Design review: a minibinder against an allene oxide cyclase barrel-like domain

The binder covers a face of neighboring strands and adjoining loops on an allene oxide cyclase barrel-like domain-containing protein from Actinomycetes. This surface mixes aliphatic and aromatic side chains with histidines and other polar groups. The 65-residue binder meets it with two helices and their connecting loop. All structures and binding outcomes described here are computed rather than measured.

Target sequence: MLELRMIEKTTKIHMNMEVDPRHVPVGWVALYFDDLYDESGTELIGKAYGVNHAIGERKSDGHMIQYVTEQFHLEDGSLCAEGPMDRQAVIAQEWVQIPVKGTAGIYLGMSGLWSWRLIDLTDPLIPLVSNIKLGP

Starting binder: MSSSFKSKQELLRALMKKLVSLFFKIMKKKIDNGDDDFDLTDEEMKELDALFDEFSKVNNELQEQ

Structure prediction before any mutation:
Amino acid sequence: MLELRMIEKTTKIHMNMEVDPRHVPVGWVALYFDDLYDESGTELIGKAYGVNHAIGERKSDGHMIQYVTEQFHLEDGSLCAEGPMDRQAVIAQEWVQIPVKGTAGIYLGMSGLWSWRLIDLTDPLIPLVSNIKLGP
Amino acid sequence: MSSSFKSKQELLRALMKKLVSLFFKIMKKKIDNGDDDFDLTDEEMKELDALFDEFSKVNNELQEQ
């Protein structure tokens, strides 16, 4: 079992439309570029980039469901996480979990969960606590 | 329900896959080259924006139906 504990900060984001982050419409797409820091948030340890896409409202509760694809590049290898997430949980700063696979380096052949939450919705860098747990 | 609606859904999914593929190709190249600057060039932005525009057009048409 391997664990990565990181802080992510968004350095750039490019969207197909301007949105209220609390009420994004179906079809909203964001491309983003993140710096990855160690757990203290001070040492740069890698880069990440990804795509968020608002796909539709869940019928049971009306929550907007997003689909995320994020690639992580670290010194020792790379990983890719992909899956749906509840945007209401995201903006409530709750933990969300996305399946992840190692795609290169020491992570190759491993899989697990990417668990993350927003730290501060008002920070323009959109900081995340970002944890990856991997097993064989 | 019309076949046009289902065809637009399939087109939207295909455009999203193209967008992800293009964006990740661009970013992987920057990382492989050892670039510290992840800014998109004007040409890269133009390619991505073309897909964004097409995606948004199809999405808007789908939402109107």

Each step mutates the best design so far and is compared with it. Mutations always refer to the binder.

The first step is Met27Phe, in the first helix, where the methionine lies against the target's Phe33 and Tyr49. Predicted affinity falls sharply. The phenylalanine keeps both partners, but the binder's Phe23 loses touch with them, and its Leu40 leaves Phe33. A rigid ring probably crowds out its neighbors here.

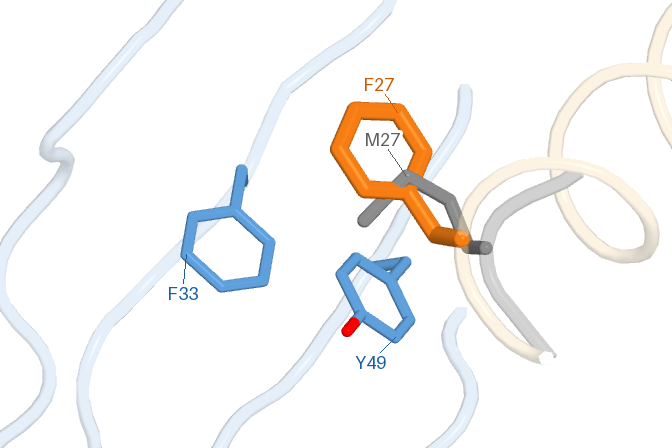
Met27Phe beside target Phe33 and Tyr49, with the old side chain gray, the new one orange and target residues blue. These views use one predicted model apiece and draw its polar contacts as dashes; a bond that most other predictions lack is treated as absent in the text.

Next comes Phe23Leu + Leu40Met. Phe23, in the first helix, spans the target's Leu31, Phe33, Tyr49, Gly50 and Val51, while Leu40 in the loop touches Phe33. The pair is predicted to bind worse and is dropped. Met40 still meets Phe33, but Leu23 reaches only Phe33 and Gly50. Losing the broad ring is a plausible cause, though the mutations are not separated.

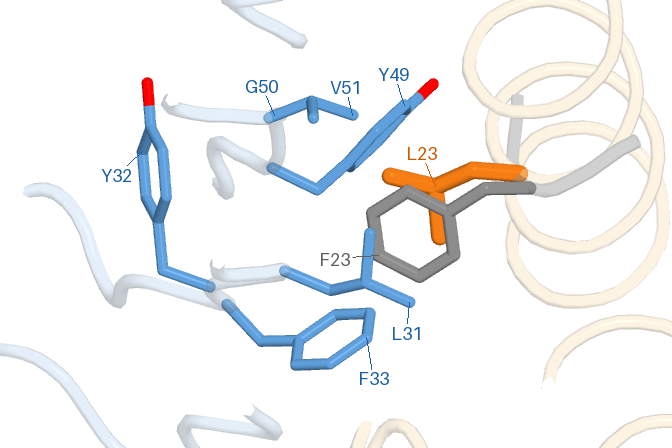
Phe23Leu with target Leu31, Phe33, Tyr49, Gly50 and Val51.

Phe24Tyr + Met45Thr changes both helices. Phe24 rests on the target's Tyr49, Gly50, Thr69 and Gln71, and Met45 on its His14. The combination is predicted to be neutral and is not kept. Tyr24 hydrogen bonds to the side chain and backbone of Thr69, while Thr45 only grazes His14. A gain may offset a loss, or neither may matter much.

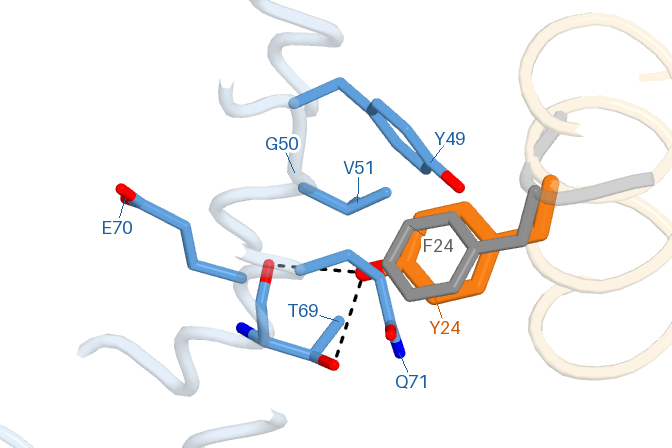
Phe24Tyr with target Tyr49, Gly50, Thr69 and Gln71.

Phe23Tyr adds a hydroxyl to the ring lying across the target's Leu31, Phe33 and the stretch from Tyr49 to Val51. Predicted affinity rises, and this becomes the best design so far. The tyrosine contacts the target's Leu31, Tyr32 and Gly50 and hydrogen bonds to the Tyr32 backbone. It likely preserves aromatic bulk while satisfying a main-chain polar group, which seems to outweigh the lost contacts with Phe33, Tyr49 and Val51.

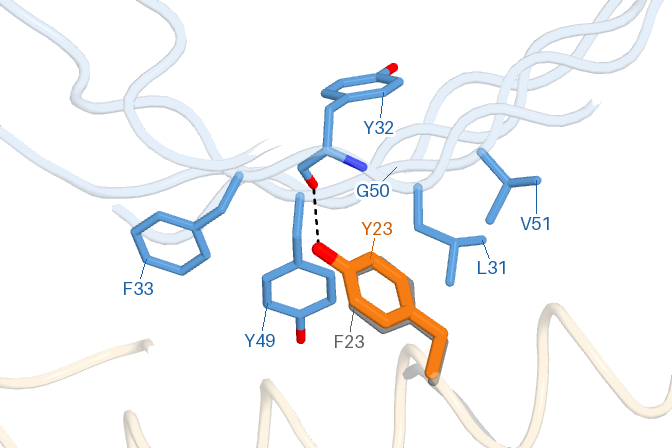
Phe23Tyr with target Leu31, Tyr32, Phe33 and Gly50.

In the second helix, Phe55Arg replaces a ring covering the target's Gly27, Val29 and His53. The calculation disfavors it. Arginine stays near Gly27 and Val29 and bonds to the Gly27 backbone, but leaves His53. The binder's Ser56 and Asn59 also lose their hydrogen bonds to target Asn16 and Val26, suggesting that the ring helps seat this end of the helix.

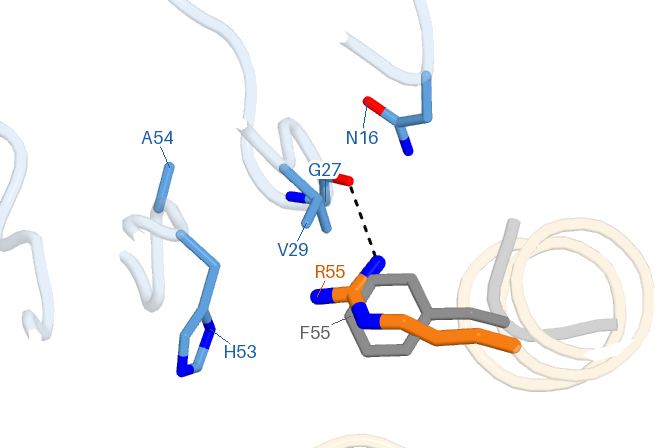
Phe55Arg with target Gly27, Val29 and His53.

Met16Gln alters a first-helix residue that lies against the target's Val29 and His53. It is predicted to be strongly deleterious. The glutamine makes only glancing contact with target His53, Tyr67 and Thr69. Although similar to methionine in length, it probably pays to shed water from its amide and gets little packing in return.

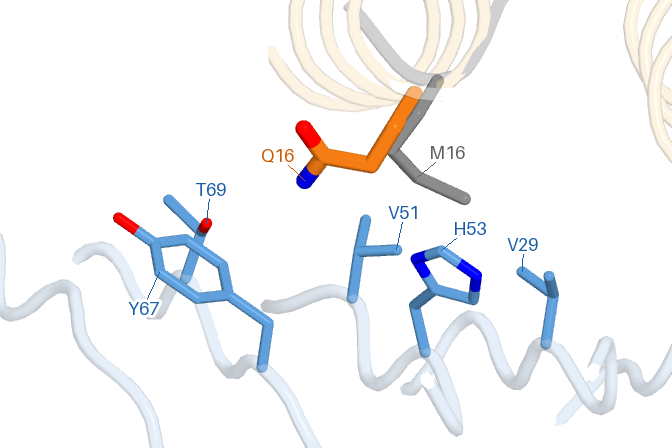
Met16Gln with target Val29, His53, Tyr67 and Thr69.

In the loop, Phe38Met replaces a ring touching the target's Phe33 and Lys47. Predicted affinity holds about level, so the phenylalanine stays. Methionine keeps Phe33 and trades Lys47 for the target's Lys12, which suggests that an aromatic ring is not required here.

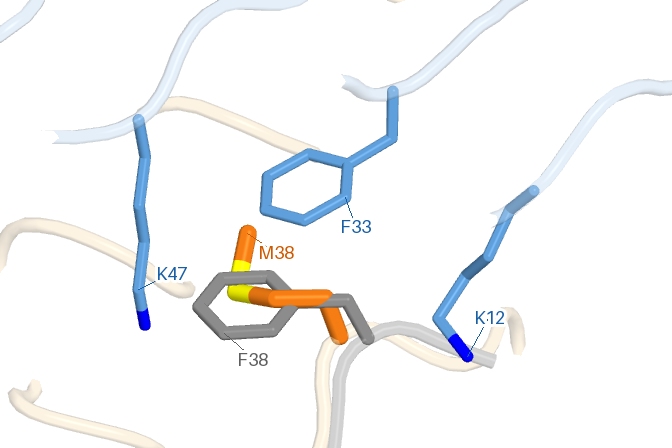
Phe38Met with target Lys12, Phe33 and Lys47.

The next step is Met16Phe + Ser56Asn. Met16 contacts the target's Val29 and His53, and Ser56 in the second helix hydrogen bonds to its Asn16. The pair is expected to enhance affinity and is carried forward with Tyr23. Phe16 settles against target Val51, His53 and Tyr67, while Asn56 lies against Asn16 and bonds to both its side chain and backbone. A larger nonpolar surface and a better polar fit are both plausible, and neither mutation can be credited alone.

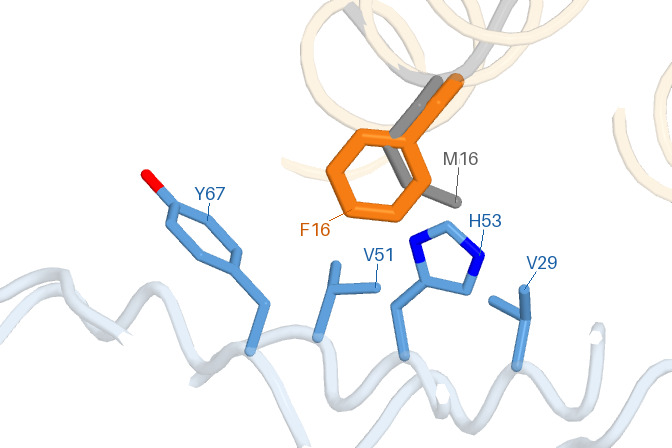
Met16Phe with target Val29, Val51, His53 and Tyr67.

Asp39Asn removes the charge from a loop residue that forms a salt bridge with the target's Lys12. The calculation shows no clear preference, and the aspartate is retained. Asparagine still touches Lys12 and hydrogen bonds to it, so a neutral partner apparently serves about as well.

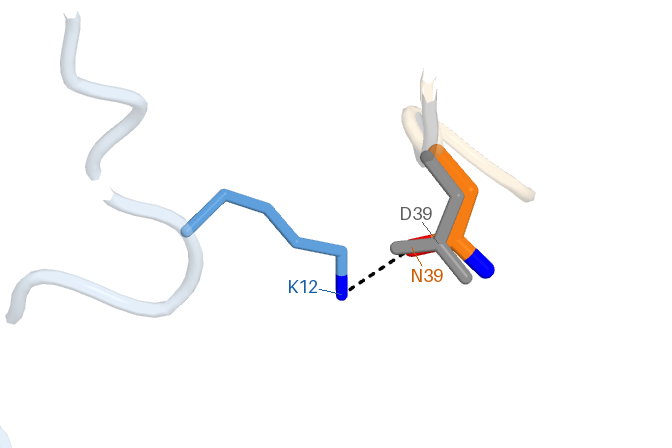
Asp39Asn with target Lys12.

Lys6Ile changes an early residue of the first helix that has no lasting contact with the target. The predicted effect is neutral, and the mutation is set aside. Isoleucine also stays clear of the target, which probably explains the indifference.

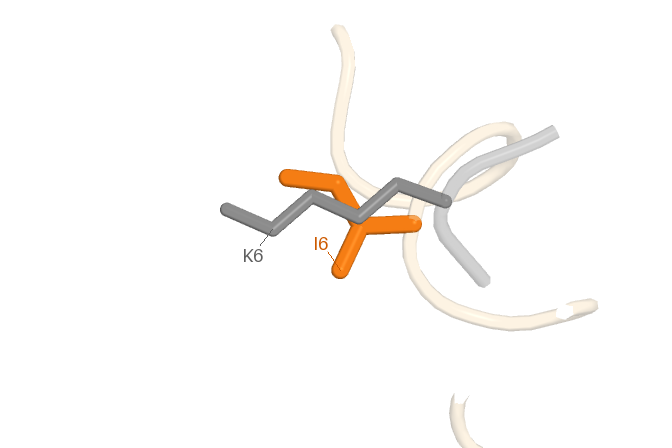
Lys6Ile, with no target residue close enough to be drawn.

Met27Ile places a branched side chain where methionine meets the target's Phe33 and Tyr49. It is predicted to bind about as well and is not adopted. Isoleucine keeps both contacts, and its compact shape seems to fit where phenylalanine disturbed the neighbors.

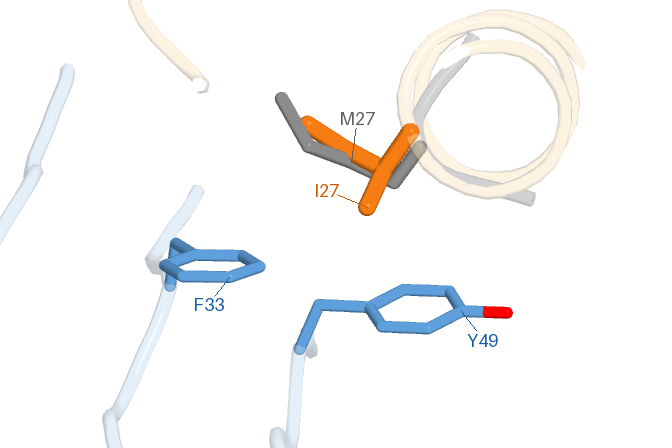
Met27Ile with target Phe33 and Tyr49.

Leu12Tyr + Val20Lys falls within the first helix. Leu12 has no steady partner, while Val20 touches the target's Val51 and Thr69. Predicted affinity hardly moves, and neither is kept. Tyr12 contacts and hydrogen bonds to target His53. Lys20 retains the valine's partners, bonds to Thr69 and forms a salt bridge with target Glu82. Desolvation may cancel these gains, as may the lost contacts of the binder's Leu19 with Leu31 and Met27 with Phe33.

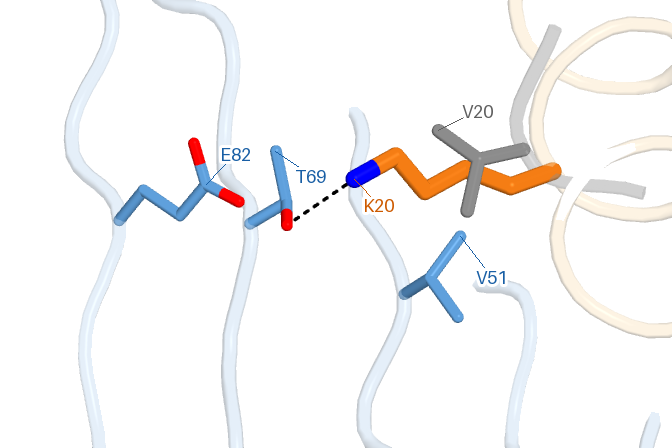
Val20Lys with target Val51, Thr69 and Glu82.

Met27Ile + Asp36Tyr pairs the change beside the target's Phe33 and Tyr49 with one at a loop aspartate that makes no steady target contact. This design is predicted to bind much worse. Ile27 keeps its partners and Tyr36 reaches target Lys47, while the binder's Tyr23 shifts from target Tyr32 toward Val51. Since Met27Ile alone was neutral, suspicion falls on Asp36Tyr or the combination. The loop may be disturbed, but the contacts do not explain so large a drop.

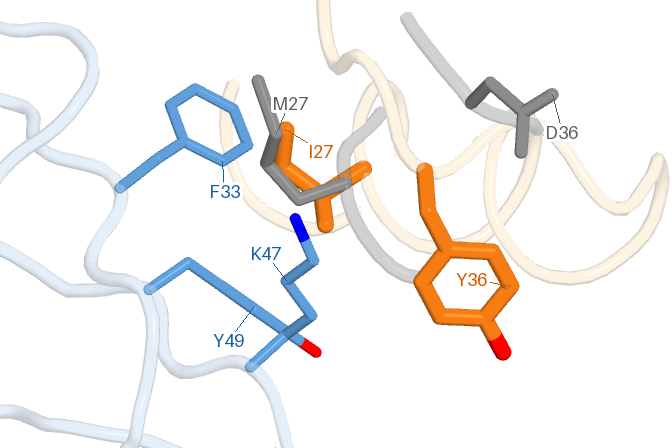
Met27Ile + Asp36Tyr with target Phe33, Lys47 and Tyr49.

Phe38Gly removes the loop side chain that rests on the target's Phe33 and Lys47. The change is predicted to be neutral and is not carried forward. Glycine just brushes target Lys12 and Phe33, but the binder's Ile31 now meets Phe33, and its Asp36 contacts Lys47 and bonds to it through the binder's backbone. These neighbors may compensate for the missing ring.

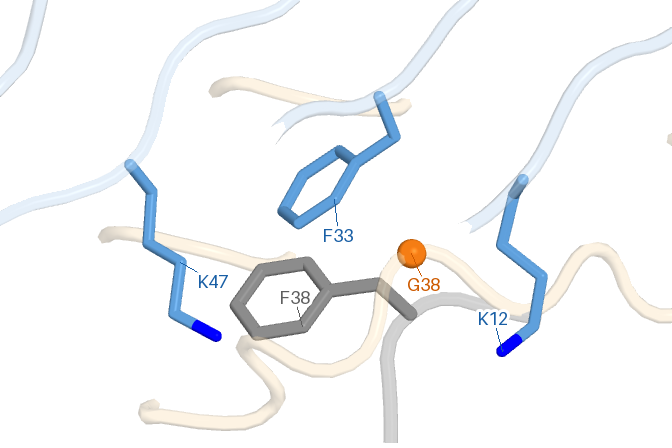
Phe38Gly with target Lys12, Phe33 and Lys47.

Lys28Glu + Met45Lys reverses one charge and adds another. Lys28 in the first helix touches the target's His73, and Met45 in the second its His14. The calculation neither favors nor disfavors the pair, so the best design so far stands. Glu28 leaves His73 and only skims target Tyr49, while Lys45 still lies against His14. Both positions seem tolerant, though opposing effects could be hidden.

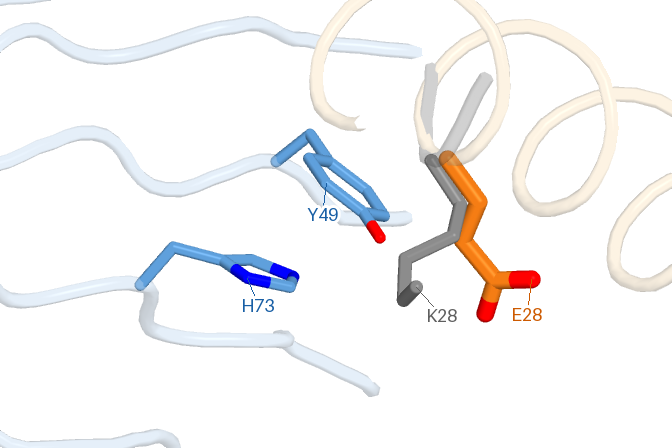
Lys28Glu with target Tyr49 and His73.

Leu12Tyr now comes alone, again replacing a leucine without steady target contact. Predicted affinity is essentially unchanged, and the leucine remains. The tyrosine again touches and bonds to target His53, but the binder's Phe55 loses that residue and its Phe16 loses target Tyr67. The new ring may simply trade one contact for another.

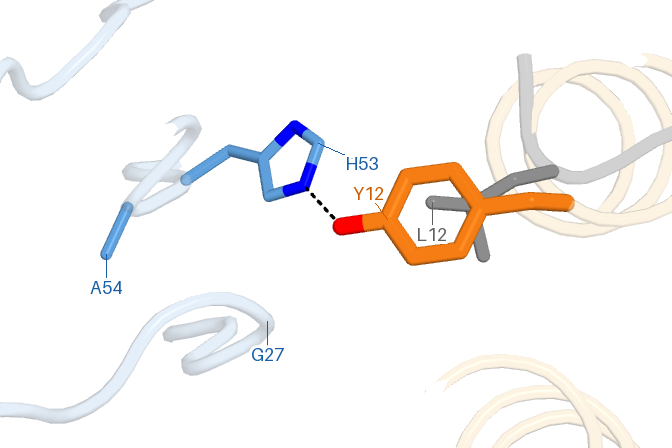
Leu12Tyr with target Gly27, His53 and Ala54.

Met27Val shortens the side chain facing the target's Phe33 and Tyr49. It too is predicted to be neutral and is not kept. Valine still reaches both rings, so a modest aliphatic group appears sufficient.

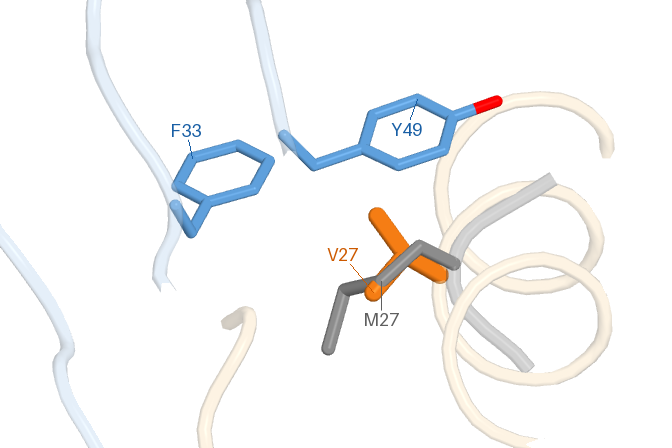
Met27Val with target Phe33 and Tyr49.

The best design overall carries Met16Phe + Phe23Tyr + Ser56Asn. It is predicted to bind much better than the starting design, and its interface is modelled with confidence.

Final binder: MSSSFKSKQELLRALFKKLVSLYFKIMKKKIDNGDDDFDLTDEEMKELDALFDEFNKVNNELQEQ

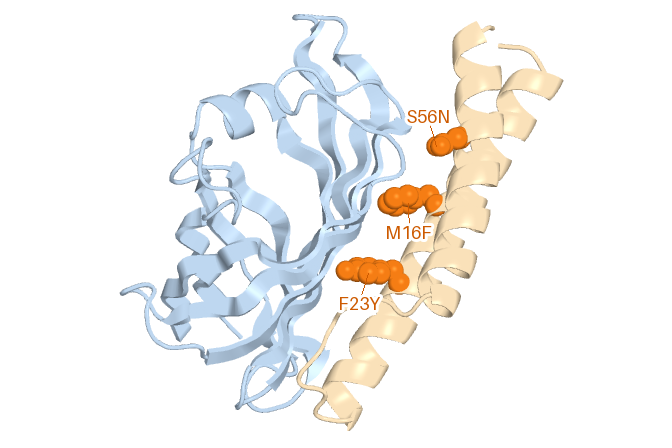
The final complex, with the target pale blue, the binder pale orange and side chains that differ from the start as orange spheres.

The predictions favor a largely aromatic binding face with a few well-placed hydrogen bonds. Binder position 23 does best as tyrosine, covering target Leu31 and bonding to the Tyr32 backbone. Position 16 suits a hydrophobic residue near target His53, with phenylalanine favored together with an asparagine at 56 that bonds to target Asn16. Position 55 prefers phenylalanine to arginine over target Val29 and His53, and position 27 accepts methionine, isoleucine or valine against target Phe33 and Tyr49. The binder's Phe24, over target Tyr49 and Gly50, and Phe52, spanning target His14 to Asn16, Val29 and Leu31, also make broad modelled contacts, although neither was tested alone.

The calculations argue against glutamine at binder position 16, phenylalanine at 27 and arginine at 55, and against Phe23Leu + Leu40Met and Met27Ile + Asp36Tyr. Positions 6, 12, 20, 28, 38, 39 and 45 appear tolerant of the changes tried, and extra polar contacts from 12 and 20 bring no predicted gain.